User: The target is a NUDIX hydrolase from Cytophagia, possibly a single domain of it.

Target sequence: MQSEEILQKFGNKLRVRVCGICIQDDKVLLVNLRHVTRTGDLWCPPGGGMQVGETAPETLIREFEEETGLKIEVGEFMFVNEFTGNSLHAVELFFRVTILGGVLRKGYDPELAQQVLEDVAFLSFEEIHRFQQEELHNLFRYCSSLDELLAIRGYYQLKI

Starting minibinder: VDEEVVEVDGEEFIDILKELYGDDYEDIMEMLLYALIANIKGELSAYDKKTGKIYQVDIDINQ

What is the site like?

Reply: It combines hydrophobic target residues such as I6, F10 and V36 with charged ones such as K13, R15, R38 and E111. The 63-residue binder meets it with two helices, plus strands and loops. All structures and outcomes here are computed predictions, not measurements.

User: What does D60P do in the binder's last loop, where the backbone hydrogen-bonds to target N86?

Reply: The predicted effect is neutral, so the starting design stays. Proline keeps that bond, suggesting the aspartate side chain matters little.

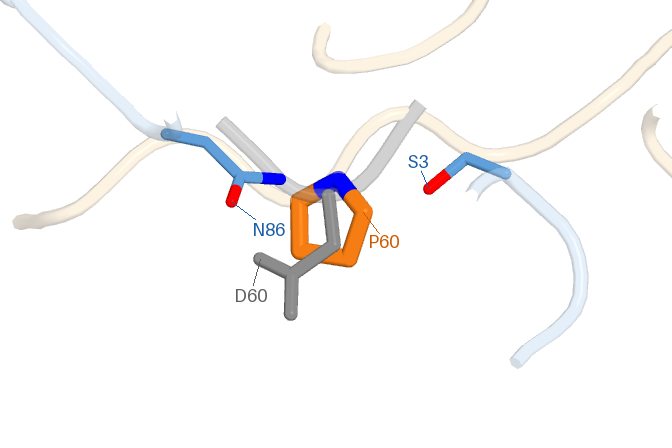
D60P near target S3 and N86, with the old side chain gray, the new one orange and target residues blue. Here and below, any dashes link polar atoms that lie close in one sampled model; a bond that most other predictions lack is treated as absent in the text.

User: Y21, in the first helix, hydrogen-bonds to target Q114 and lies against it and V116. What about Y21R?

Reply: This variant is predicted to bind more weakly. Its pose is uncertain, but flexible arginine may be a poor substitute for the ring's packing.

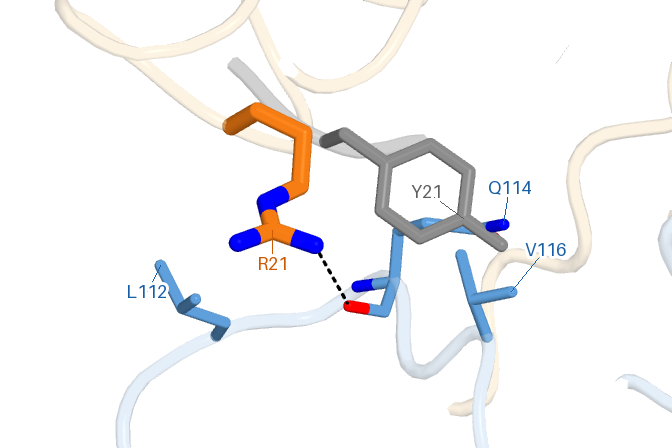
Y21R beside target L112, Q114 and V116.

User: In the second helix, E30 forms salt bridges with target K13 and R15, while Y34 rests on target R15 and R17. How do E30Y and Y34R fare?

Reply: The pair underperforms in silico, with no reliable placement. Removing an acid and adding a base plausibly suits this positive patch poorly, though neither change is isolated.

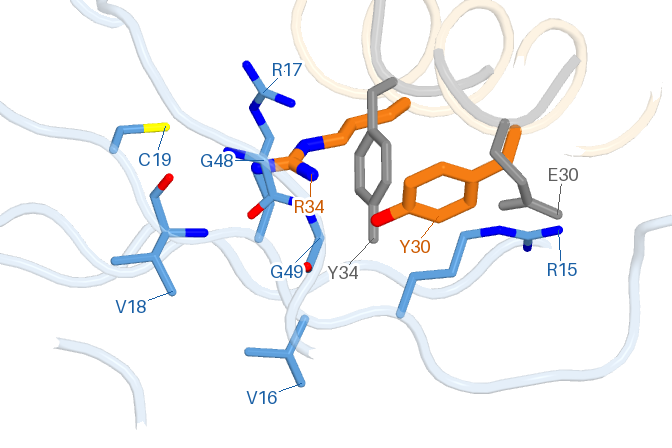
E30Y and Y34R overlaid on the earlier pose, near target R15 and R17.

User: And A38S? That helical alanine touches target H137 and hydrogen-bonds through its backbone to target N138.

Reply: Predicted binding is about the same, and alanine stays. Serine seems small enough to keep those contacts, although binder N39 loses its bond to target N138.

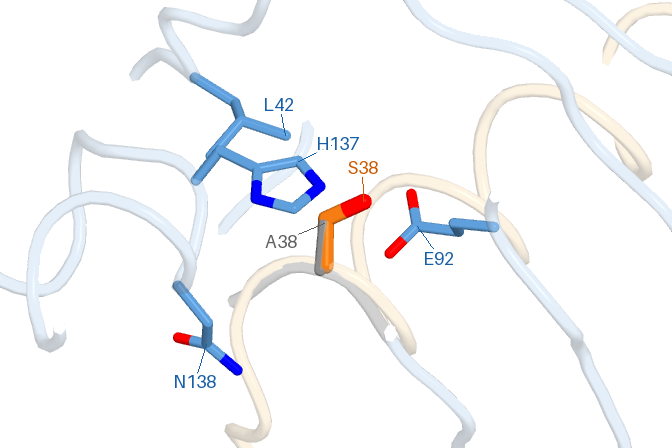
A38S beside target H137 and N138.

User: What about Y25W with A35F, where the second helix touches target K9 and V36, respectively?

Reply: The variant is level by the score and is not kept. W25 meets target F10, and F35 reaches target L33, V36 and L42. The contacts don't explain why this extra packing brings no gain.

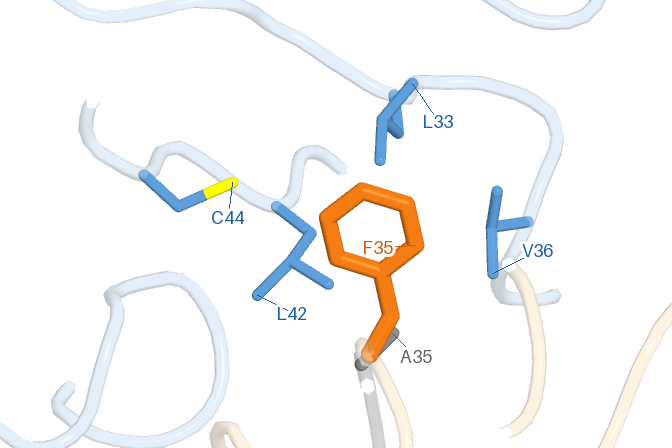
A35F among target L33, V36, L42 and C44.

User: N39 ends that helix against target L42 and E134, hydrogen-bonding to target Q133, L136 and N138. What if N39I joins A35V, beside target V36?

Reply: The predicted effect is strongly negative, and the new contacts are uncertain. Both side chains branch close to the backbone, which may strain the helix or crowd the interface.

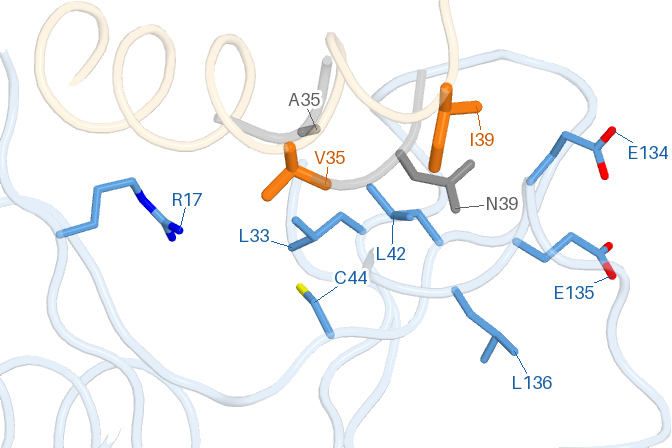
A35V and N39I near target L33, L42 and E134.

User: Loop residue G42 has no steady contact, while strand residue E43 makes a salt bridge and hydrogen bond with target R38. What do G42A and E43R do?

Reply: Together they are predicted to weaken binding. No dependable pose emerges; arginine might repel target R38, or the turn might need glycine's flexibility.

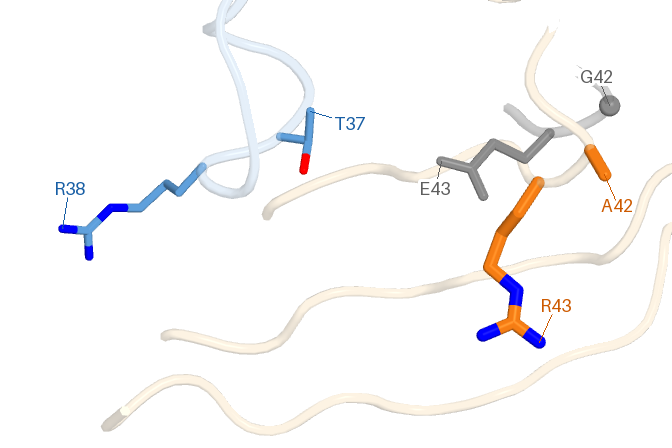
G42A and E43R beside target T37 and R38.

User: What about E30T alone, at the salt bridges to target K13 and R15?

Reply: It is inferior by the score. The geometry is unresolved, but a short, neutral threonine cannot form salt bridges, which suggests they matter.

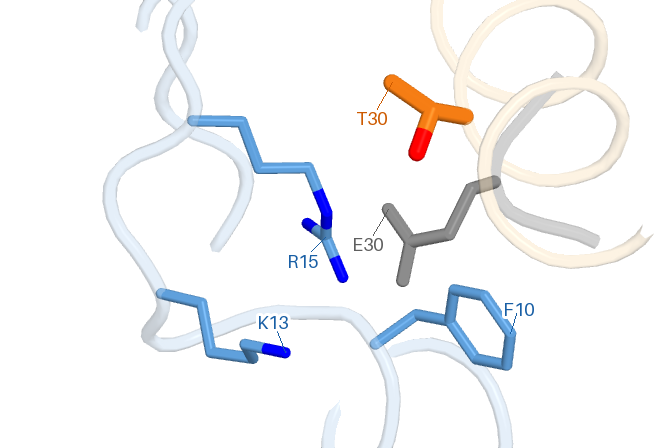
E30T near target F10, K13 and R15.

User: And E30Q at that position, with N62W in the loop that grazes target N86?

Reply: Binding is predicted to be weaker, with no clear pose. Glutamine keeps the length but not the charge, a plausible cause, although tryptophan could contribute.

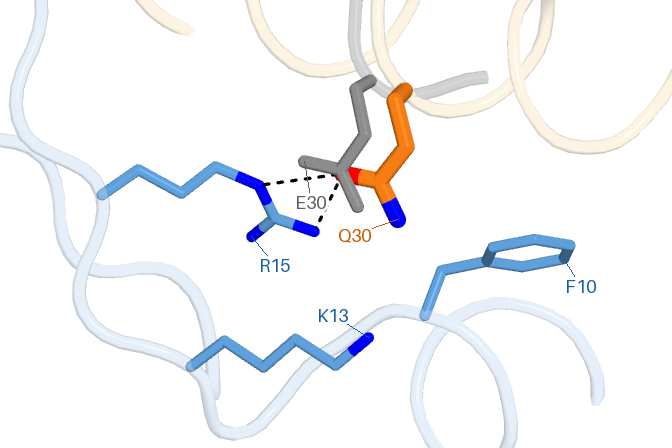
E30Q facing target F10, K13 and R15.

User: A46, in the second strand, only brushes target H35. How does A46R do?

Reply: It underperforms heavily in silico and cannot be placed reliably. So slight a contact explains little; perhaps arginine disturbs the binder's own fold.

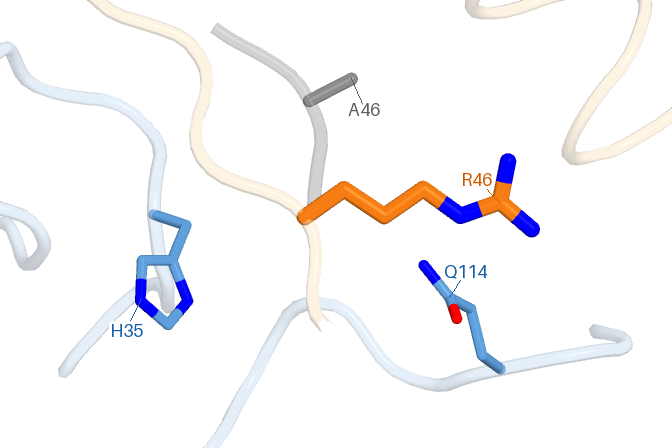
A46R overlaid on the earlier pose, near target H35 and Q114.

User: What happens with E43I, replacing the glutamate paired with target R38?

Reply: It is predicted to bind more tightly and becomes the best design so far. Isoleucine lies against target T37 and R38, binder S45 and Q56 gain hydrogen bonds to that loop's backbone, and binder I40 meets target L158. A strand-favoring hydrophobic residue may seat this region better, despite the lost salt bridge and the loss of binder N39's original hydrogen bonds.

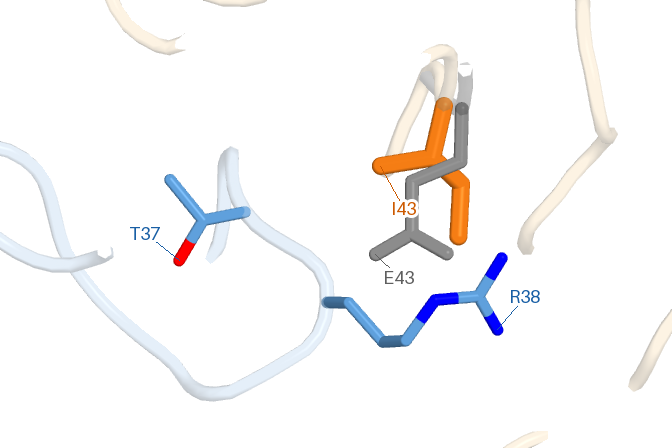
E43I against target T37 and R38.

User: N39 now touches target T37 and E134, bonding to the latter's backbone. Strand residue Y47 rests on target H35 and bonds through its backbone to target Q114. What about N39H with Y47H?

Reply: This variant is far inferior by the score. Without a trustworthy pose, crowding at 39 and poorer packing at 47 are only possibilities.

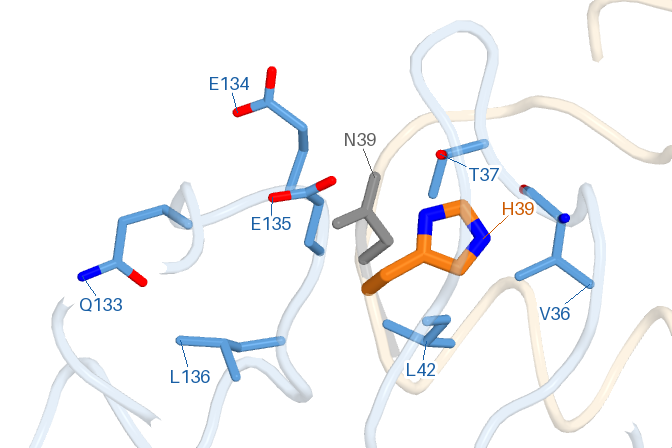
N39H near target T37, L42 and E134.

User: M29 nestles against target I6 and F10, and Y34 against target R15 and R17. What follows from M29E with Y34P?

Reply: Much weaker binding is predicted, with the arrangement uncertain. Either could be responsible: glutamate brings charge to a hydrophobic patch, and proline tends to break helices.

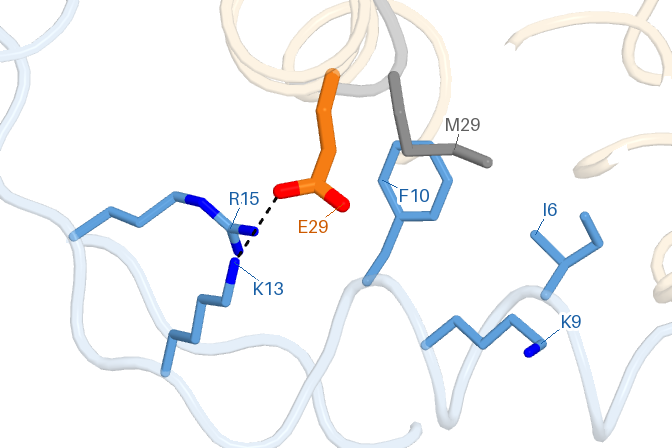
M29E near target I6 and F10.

User: How about A38Y, at the alanine beside target H137 and N138?

Reply: It is predicted to weaken binding greatly. No firm pose is available, but since serine was tolerated, tyrosine is probably too large.

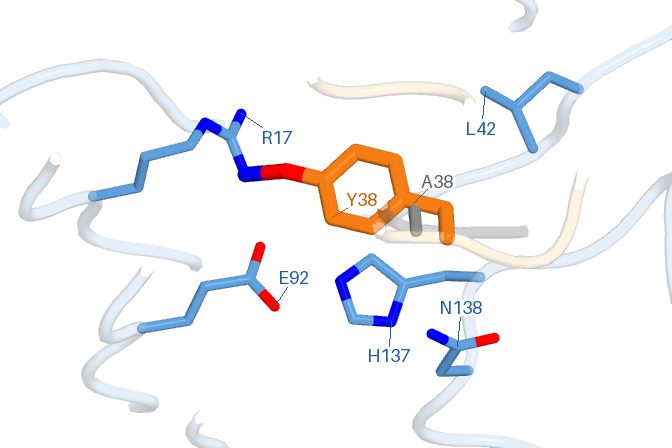
A38Y near target E92, H137 and N138.

User: I14, in the first helix, touches target E5 and I6. What if I14F accompanies E30Y, at the bridges to target K13 and R15?

Reply: The predicted effect is large and negative, leaving the contacts unclear. Losing the acid probably hurts again, and phenylalanine may add crowding.

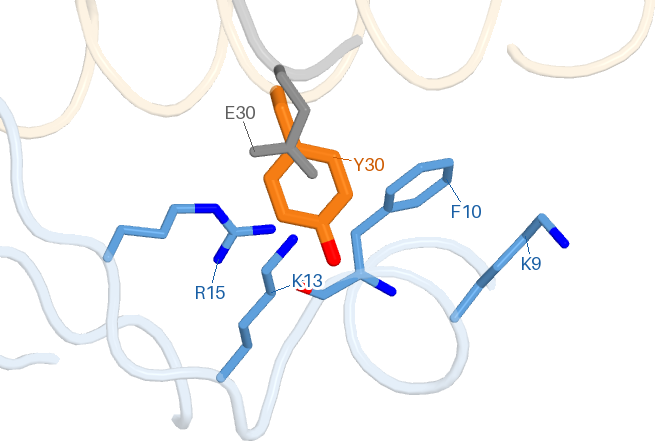
E30Y overlaid on the earlier pose, near target F10, K13 and R15.

User: D58, in the third strand, now forms a salt bridge with target R38. What does D58Q do?

Reply: It underperforms in silico. Glutamine merely skims target S3, and the hydrogen bonds from binder S45 and Q56 disappear, so the bridge may help hold the strands against the target loop.

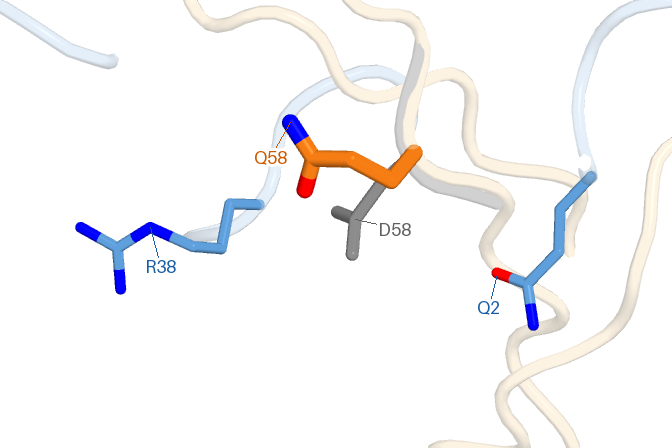
D58Q with target Q2 and R38.

User: And I43A with Y47K, where the binder meets target T37 and R38, and target H35 and Q114, respectively?

Reply: The pair is inferior by the score. Alanine touches target R38 but loses T37, while lysine keeps the tyrosine's partners. Reduced packing surface at either position could explain it.

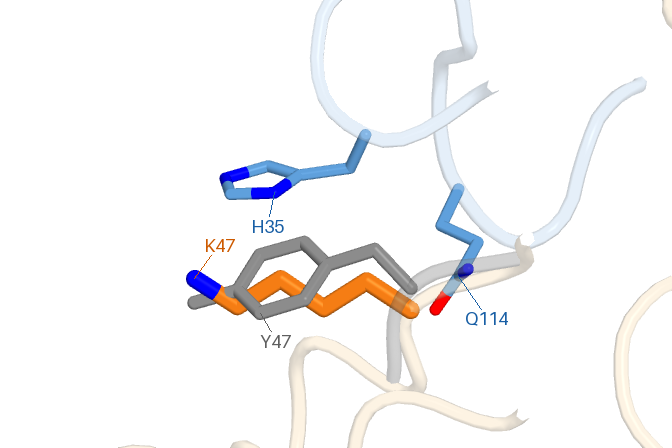
Y47K beside target H35 and Q114.

User: N39 and loop residue K41 both touch target E134, with N39 also bonding to its backbone and touching target T37. What about N39S with K41S?

Reply: This variant is predicted to bind far more tightly and becomes the best design so far. Both serines still touch target E134, while binder Y34 gains target C44 and binder I37 gains target L88. Smaller side chains may let the helix settle better, though neither change can be credited alone.

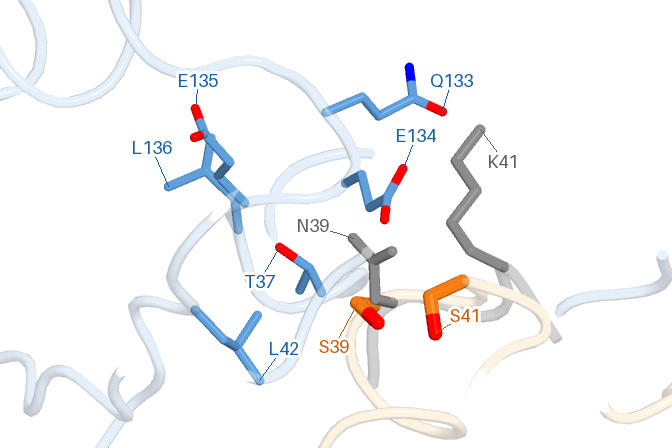
N39S and K41S near target T37, L42 and E134.

User: In the second helix, D24 touches target L112, and binder L33 touches target F10 and L88. How do D24K and L33I fare?

Reply: The predicted effect is positive, and both are kept. K24 retains its contact and adds a salt bridge to target E111, while I33 lies against target F10 and R15. Matching the acidic loop's charge plausibly helps, but the changes are not separated.

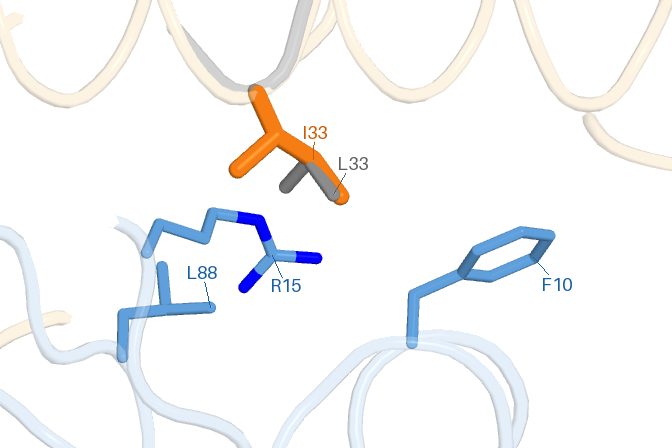
L33I among target F10, R15 and L88.

User: Which design is best overall?

Reply: The one carrying D24K, L33I, N39S, K41S and E43I. It far outperforms the start in silico, and its interface is modelled with confidence.

Final sequence: VDEEVVEVDGEEFIDILKELYGDKYEDIMEMLIYALIASISGILSAYDKKTGKIYQVDIDINQ

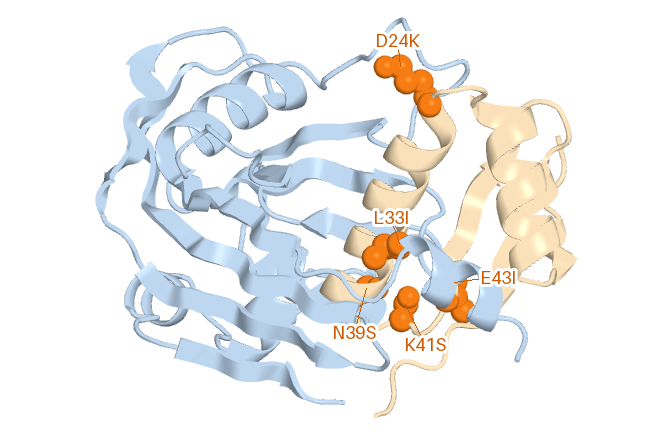
The final complex, with the target pale blue, the binder pale orange and side chains that differ from the start as orange spheres.

User: What does this target want from a binder?

Reply: The predictions favor a second helix with hydrophobic M29 and I33 against target F10, and Y34 against target R17 and C44. Around it, they favor matched charges: an acid at binder 30 for target K13 and R15, another at 58 for target R38, and possibly lysine at 24 for target E111.

They also favor a small residue at binder 38, serines together at 39 and 41, isoleucine at 43, and tyrosine at 21 and perhaps 47, near target Q114. They argue against removing the acids at 30 or 58, bulk at 38, and arginine at 21 or 46. Less certainly, because the changes came paired, they disfavor larger residues at 39, charge at 29 and proline at 34.